Mutating a nanobody against a putative nucleotide hydrolase

Our target is putative 2'-deoxynucleoside 5'-phosphate N-hydrolase 1 from the Patescibacteria group: MNKDIKIYFAGSIRGAEADRKNYLRIIKELKKRYIVLTEHVGNEKMLHKEKKLTDKEIESRDMRWLKEADFVVAEITSPSHGVGIELNESKHQKKPILCIHKNNDKKISAMISGCDDFFVASYTNIDDAISHVESFVKKNQ

Our starting nanobody is: QVQLQESGGGLVQPGGSLRLSCAASGSISDLGDMGWYRQPPGKQREWVATINRLLRTLYADSVKGRFAISRDNAKNTVYLQMNDLKPEDTAVYYCNAYRGGEQSWGQGTQVTVSS

Predicted starting complex, target first:
Amino acid sequence: MNKDIKIYFAGSIRGAEADRKNYLRIIKELKKRYIVLTEHVGNEKMLHKEKKLTDKEIESRDMRWLKEADFVVAEITSPSHGVGIELNESKHQKKPILCIHKNNDKKISAMISGCDDFFVASYTNIDDAISHVESFVKKNQ
Amino acid sequence: QVQLQESGGGLVQPGGSLRLSCAASGSISDLGDMGWYRQPPGKQREWVATINRLLRTLYADSVKGRFAISRDNAKNTVYLQMNDLKPEDTAVYYCNAYRGGEQSWGQGTQVTVSS
């Protein structure tokens, strides 16, 4: 297992409850293999602790984590301004970037699918999402 | 608005090879990432390979080293060269492509690996 590899996982914190449960399941599986810097995504107990931070403290922490990350994985099923900002910053930092979304009929942003710096793919289940991440990490080691 | 049509599937013995093609038509200027997925009997569709506009590729572990994805942007076609086929590769194979944020799918082509 590549326990030294650090992943910044980006996902919509304020999205639908189903999305948060899906993020939690993905993060749980990724933590078996990698360090997930943003493990609080999809975890309501940890998000509650985040409410005690100022906006500046949150921004500074996330930017520090992003700088520390080896790979960026964004779950983009639900639109999020925060994920968009994180993706753009990741691009400027020249991080390897994978964007995944649920296989459904909804469009994703053309700003994401049209960006050559991002890999974009859909997944049907959690195992499929993890397969994308594992291949992505191996390709960019 | 993008229509995708797979071809090249069939029956093959273990160890054999097949080459799948997927031709895009319709509103096909500036296609984004393209890929192959498969649905084995009784299972959910699973990812196989991805190729981006810059021809960078990703593969599922189960096919790495045996399958090769490629694309011909002049023909708007993505290919999957499948070598050393195994019974577990039996599935309906689907291609997809992105344009304008929309994911489009083909109707699929059956690959059967059986002795």
């Amino acid at each position: 297992m590549n326990k030294d590899i650090k992943i910044y996982f980006a996902g919509s914190i304020r999205g639908a409850e189903a999305d948060r449960k899906n993020y939690l399941r993905i993060i749980k599986e990724l933590k078996k293999r990698y360090i997930v810097l943003t493990e609080h995504v999809g975890n309501e107990k940890m998000l509650h602790k985040e409410k005690k931070l100022t906006d500046k403290e949150i921004e500074s922490r996330d930017m520090r984590w992003l700088k520390e990350a080896d790979f960026v994985v964004a779950e983009i099923t639900s639109p999020s301004h925060g994920v968009g900002i994180e993706l753009n910053e990741s691009k400027h930092q020249k991080k390897p970037i994978l964007c995944i979304h649920k296989n459904n009929d909804k469009k994703i942003s053309a700003m994401i699918s049209g960006c050559d710096d991002f890999f974009v793919a859909s997944y049907t289940n959690i195992d499929d999402a993890i397969s994308h991440v594992e291949s992505f990490v191996k390709k960019n080691q | 608005q993008v229509q995708l049509q797979e071809s090249g599937g069939g029956l093959v013995q273990p160890g054999g090879s097949l080459r799948l093609s997927c031709a895009a038509s319709g509103s096909i200027s500036d296609l984004g990432d393209m890929g192959w997925y498969r649905q084995p009997p009784g299972k959910q569709r699973e990812w196989v390979a991805t190729i981006n506009r810059l021809l960078r590729t990703l593969y599922a572990d189960s096919v790495k080293g045996r399958f090769a994805i490629s694309r011909d942007n002049a023909k708007n076609t993505v290919y999957l060269q499948m070598n050393d086929l195994k019974p577990e590769d039996t599935a309906v194979y689907y291609c997809n492509a992105y344009r304008g944020g929309e994911q489009s799918w083909g109707q699929g082509t059956q690959v059967t690996v059986s002795s």

Residues are numbered sequentially along each chain, not by an antibody scheme. Every structure and binding effect here is computed rather than measured.

The site centres on a target strand, Phe119 to Ser122, and neighbouring His101. The nanobody's CDR3 reaches toward target Lys107 to Ser113, CDR1 meets the strand, and CDR2 spans Asp116, Phe119 and the final helix, which the framework also touches. We compare each variant with the reference, the best design so far.

1. We begin with Y98K and G101A in CDR3, and predicted affinity is far lower. In the reference, binder Tyr98 hydrogen-bonds to target His101 and the Ser122 backbone and lies against Ile108 and Val120, while binder Gly101 pairs backbones with target Ile108. The variant cannot be placed reliably, so either mutation could be responsible.

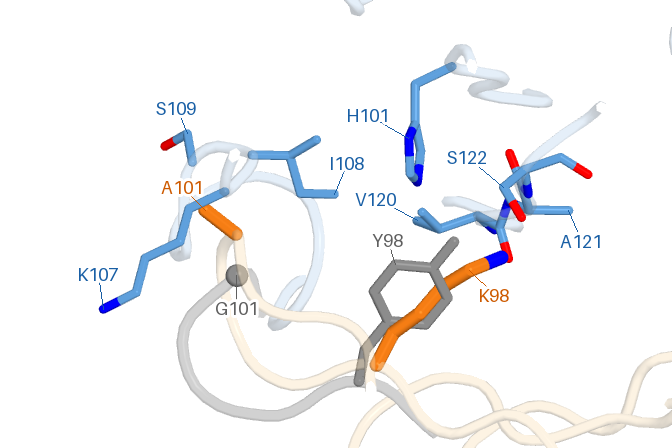
Y98K and G101A, overlaid on the earlier pose near target His101, Ile108 and Val120, with old side chains gray, new ones orange and target residues blue. These views use one predicted model apiece and draw its polar contacts as dashes; the text follows the consensus of the predictions, so the two can differ.

2. With N52H and L54S in CDR2, predicted affinity is higher. Binder Asn52 only rests on target Phe119; histidine also hydrogen-bonds to the Asp116 and Phe118 backbones. Binder Ser54 gives up leucine's contact with Asp116. The new bonds may outweigh that loss, or removing a greasy group beside an acid may itself help. This becomes the reference.

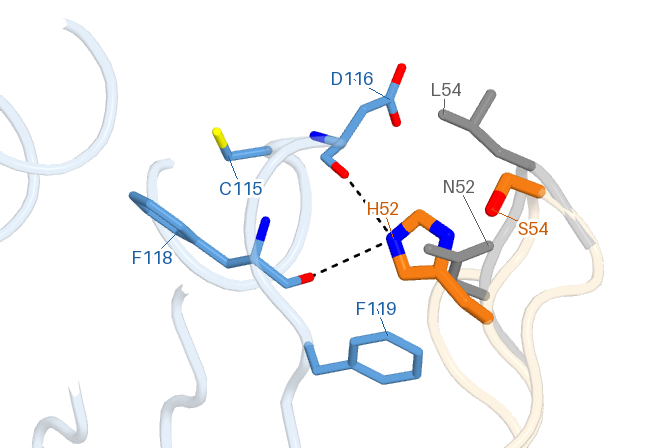
N52H and L54S beside target Asp116, Phe118 and Phe119.

3. R56E in CDR2 and Y98R in CDR3 give far lower predicted affinity. Binder Arg56 normally bonds to the target Asp116 backbone and leans on Phe119. Glutamate could be repelled by that acidic loop, and arginine may fit poorly where the Tyr98 ring sat, but no dependable pose emerges to check either idea.

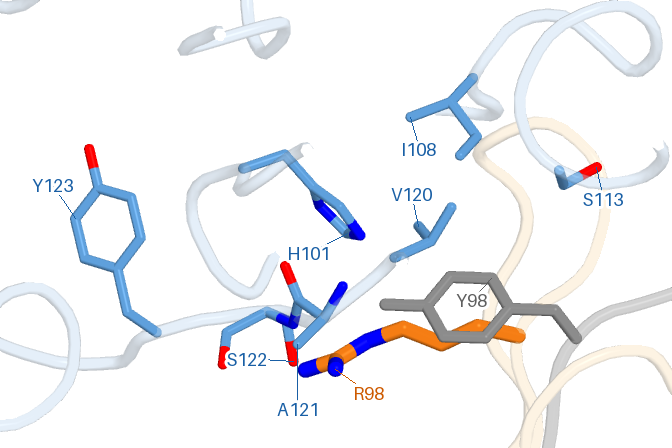
Y98R overlaid on the earlier pose, among target His101, Ile108 and Val120.

4. Next come G32N and D33N in CDR1, with the reversion H52N. Predicted affinity is far higher. Where glycine made no lasting contact, binder Asn32 bonds to the backbones of target Ser113 and Cys115. Binder Asn33 keeps aspartate's bond to the Val120 backbone, adds one to Phe118, and rests against Phe119 and Val120. An amide can donate as well as accept hydrogen bonds, which plausibly suits exposed backbone. The His52 bonds are lost, and no single mutation can claim the gain. We adopt all three, retaining Ser54.

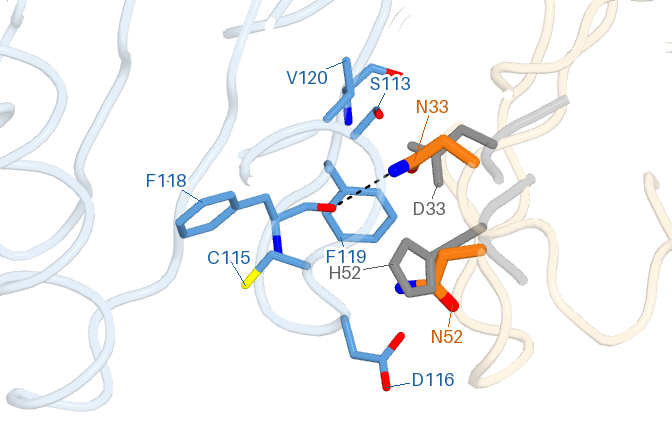
D33N and H52N along target Asp116, Phe118, Phe119 and Val120.

5. The CDR2 trio R53Y, T57R and Y59F leaves predicted affinity far lower. Binder Arg53 loses its salt bridge to target Asp116, which tyrosine only grazes. Binder position 57 remains peripheral, and 59 keeps its backbone bond to target Ser135. The lost charge pair is a candidate cause, although binder Asn52 and Ser54 pick up bonds to Asp116.

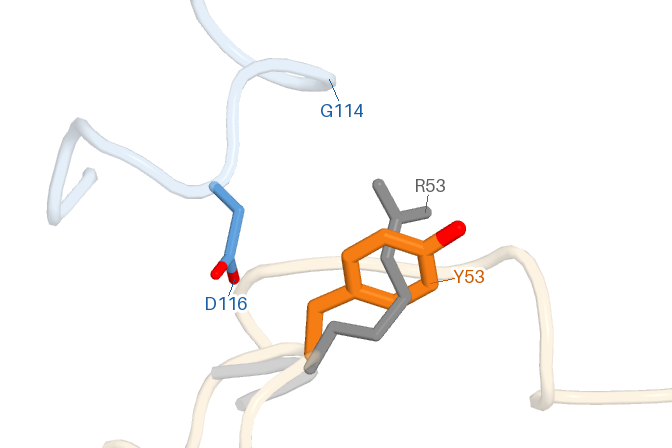
R53Y near target Gly114 and Asp116.

6. After N32G and N33S, predicted affinity is essentially unchanged, and the reference stays. Binder position 32 loses its bonds, while Ser33 still bonds to the target Val120 backbone. New contacts from binder Asn52 and Arg53 to the target loop around Asp116 may compensate. The asparagine pair therefore looks replaceable, and the earlier gain may owe something to removing Asp33 or His52.

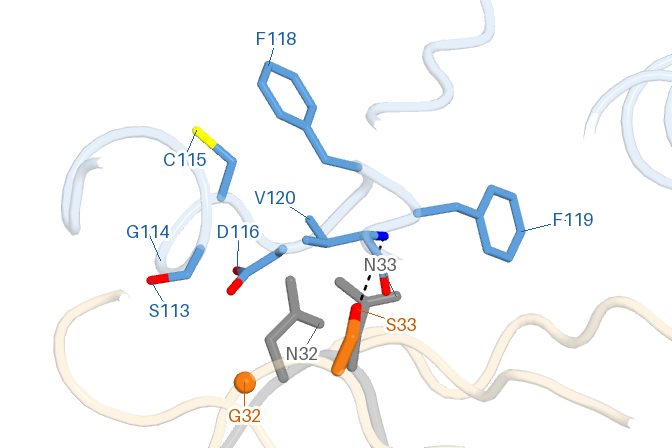
N33S and N32G facing target Ser113, Cys115, Phe118 and Val120.

7. Combining N33S, Y98F and G101E makes predicted affinity far lower. Without a hydroxyl, binder Phe98 cannot hydrogen-bond to target His101, and it loses its other packing partners. Binder Glu101 touches target Lys107 to Ala110 but forfeits the backbone pairing with Ile108. Since Ser33 was just tolerated, suspicion falls on CDR3.

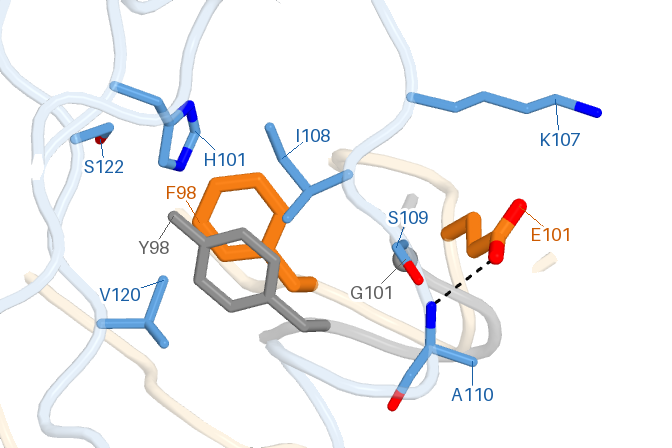
Y98F and G101E near target His101, Lys107, Ile108 and Ala110.

8. For G101L and E102D in CDR3, predicted affinity is far lower. Binder Leu101 preserves the backbone pairing and adds packing, and Asp102 turns a simple contact with target Lys107 into a salt bridge. Yet binder Tyr98 loses touch with target Ile108. Perhaps a side chain at 101 distorts the loop; the added contacts do not explain the drop.

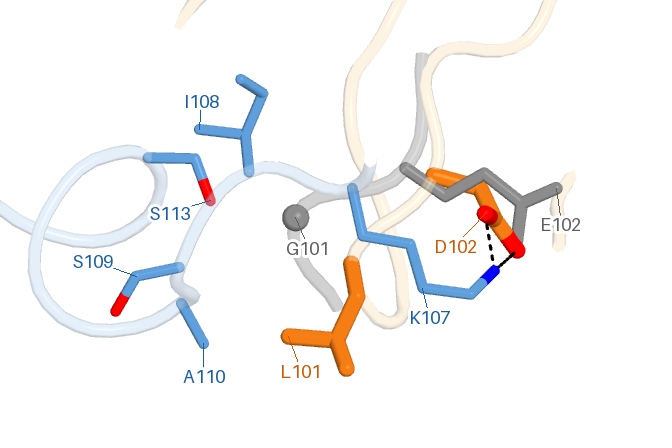
G101L and E102D beside target Lys107, Ile108, Ser109 and Ala110.

9. Predicted affinity with N33H in CDR1 and L58F in CDR2 is far lower. Binder His33 exchanges the bonds to the target strand for one to the Ser113 backbone. Binder Phe58 meets target Phe119, Phe136 and Lys139, just as leucine does, while binder Arg56 loses contact with Phe119. Either ring may be too bulky for its place.

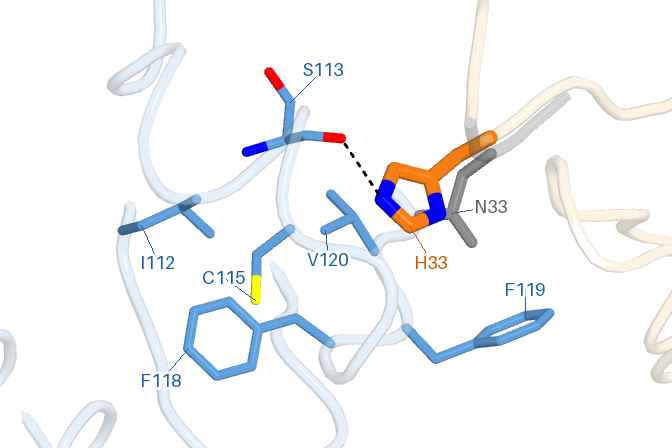
N33H near target Ser113, Phe118, Phe119 and Val120.

10. Y59I, Y98E and G100S leave predicted affinity about level, so the reference stands. The pose shifts. Binder Glu98 gives up the ring's packing but keeps a hydrogen bond to target His101, hinting that this bond matters more than aromaticity. Binder Ile59 retains the backbone bond to target Ser135, and Ser100 stays marginal. New CDR2 bonds may offset those lost in CDR1.

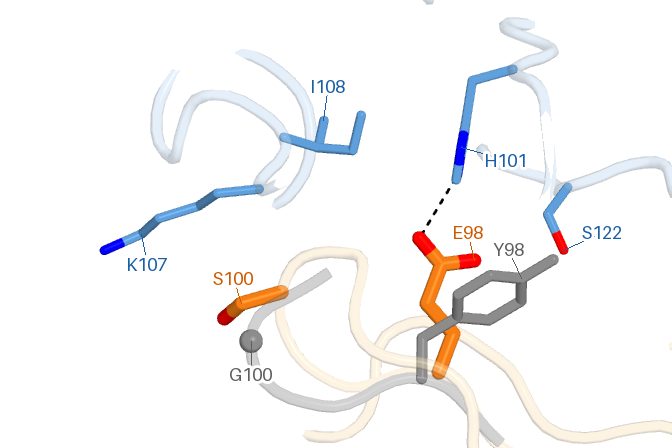
Y98E and G100S near target His101, Lys107 and Ile108, with the old binder overlaid on the new pose.

11. With R53N, R56Y and L58V, predicted affinity hardly moves, and we keep the reference. The salt bridge to target Asp116 disappears, so its loss alone is a doubtful explanation for variant 5. Binder Tyr56 trades arginine's Asp116 backbone bond for one to target Asn140 and lies against Phe119 and Lys139, possibly compensating. Binder Val58 keeps leucine's partners and adds target Ser135.

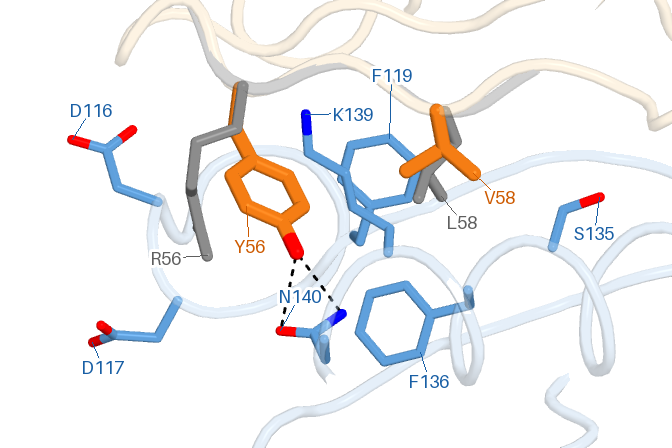
L58V and R56Y near target Phe119, Phe136, Lys139 and Asn140.

12. G100N and E102L also bring no real change in predicted affinity, and are not kept. Binder position 100 still only brushes the target, and Leu102 rests on target Lys107 as glutamate does. A negative charge seems unnecessary here.

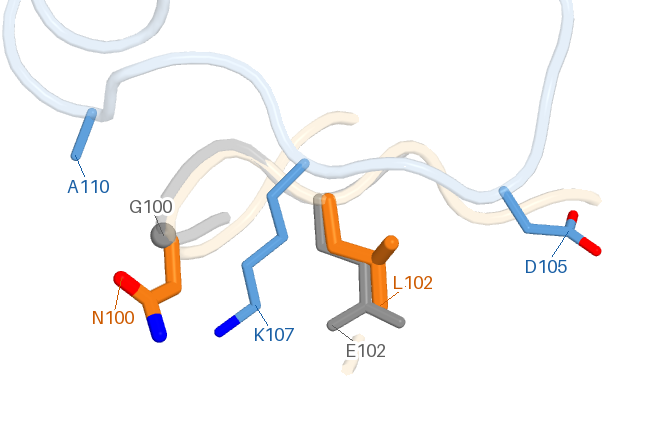
G100N and E102L near target Lys107 and Ala110.

13. Two tyrosines in CDR1, N32Y and N33Y, yield lower predicted affinity. Both positions lose their bonds to target backbone: binder Tyr32 merely rests on Ser113, and Tyr33 reaches across to bond with target His101. Binder Arg53 also loses its salt bridge. The rings seem too large to engage the backbone closely.

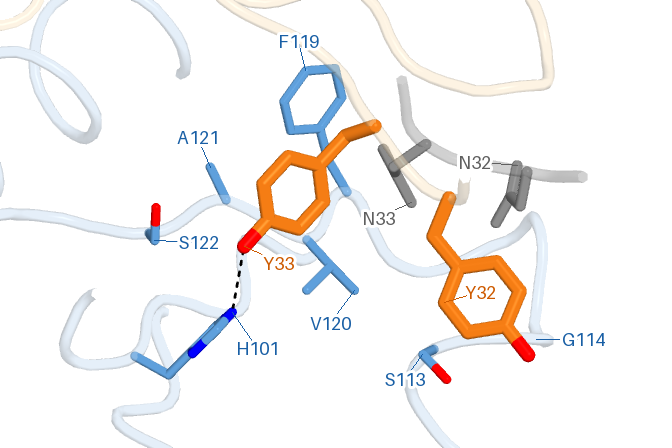
N33Y and N32Y near target His101, Ser113, Val120 and Ser122.

14. When Y98F joins G100N, predicted affinity is far lower. Binder Phe98 still sits against target His101, Ile108 and Val120, but the His101 hydrogen bond and Ser113 contact are gone. Binder Asn100 stays marginal and was tolerated in variant 12, so the missing hydroxyl is the likeliest cause.

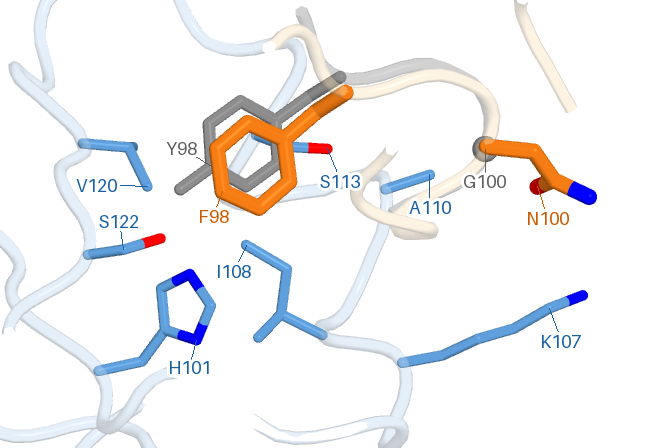
Y98F and G100N near target His101, Ile108, Ser113 and Val120.

15. N32F, L58P and G101L give far lower predicted affinity, and the model finds no trustworthy pose. Binder Phe32 cannot make asparagine's side-chain bonds, proline may disturb the CDR2 backbone, and Leu101 replaces the glycine next to target Ile108. We cannot separate these effects.

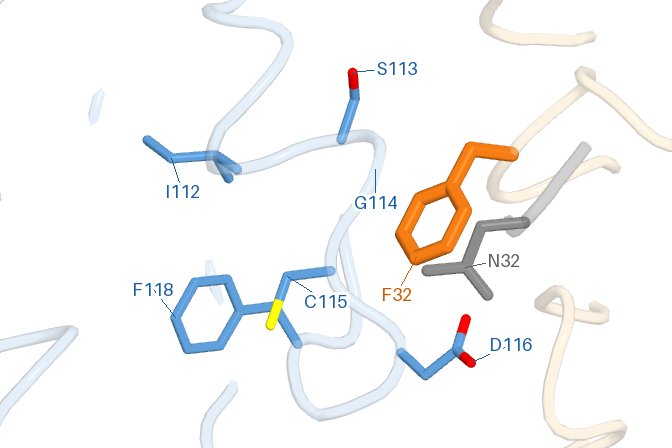
N32F near target Ser113, Gly114 and Cys115.

The best design overall is variant 4, which differs from the start by G32N, D33N and L54S: QVQLQESGGGLVQPGGSLRLSCAASGSISDLNNMGWYRQPPGKQREWVATINRSLRTLYADSVKGRFAISRDNAKNTVYLQMNDLKPEDTAVYYCNAYRGGEQSWGQGTQVTVSS

Its predicted affinity is far higher than the starting nanobody's, and its interface is modelled with confidence.

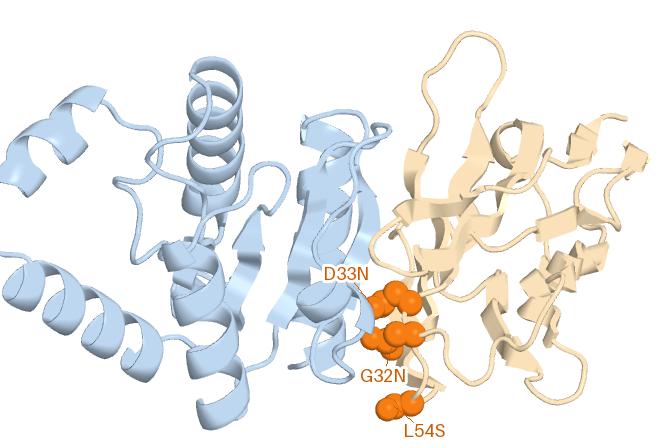
The final complex, with the target pale blue, the binder pale orange and the side chains changed from the start as orange spheres.

So what does this target want? The predictions favor a small, neutral, polar residue at binder position 33, asparagine or serine, bonding to the target's strand backbone, with asparagine or glycine at 32. At 98 they favor a hydrogen-bonding partner for target His101: tyrosine, or possibly glutamate with a shifted pose. They favor glycine at 101, since every variant replacing it fares far worse, though each carries other mutations. At 58, leucine or valine suits target Phe119 and Phe136, and arginine or tyrosine at 56 covers Phe119. The framework contacts, including binder Trp47 on the final helix, remain untested.

Binder positions 59, 100 and 102 appear more forgiving. The predictions argue against rings at 32 and 33, and against phenylalanine or a positive charge at 98. They also caution us that extra contacts, even a new salt bridge, need not raise predicted affinity.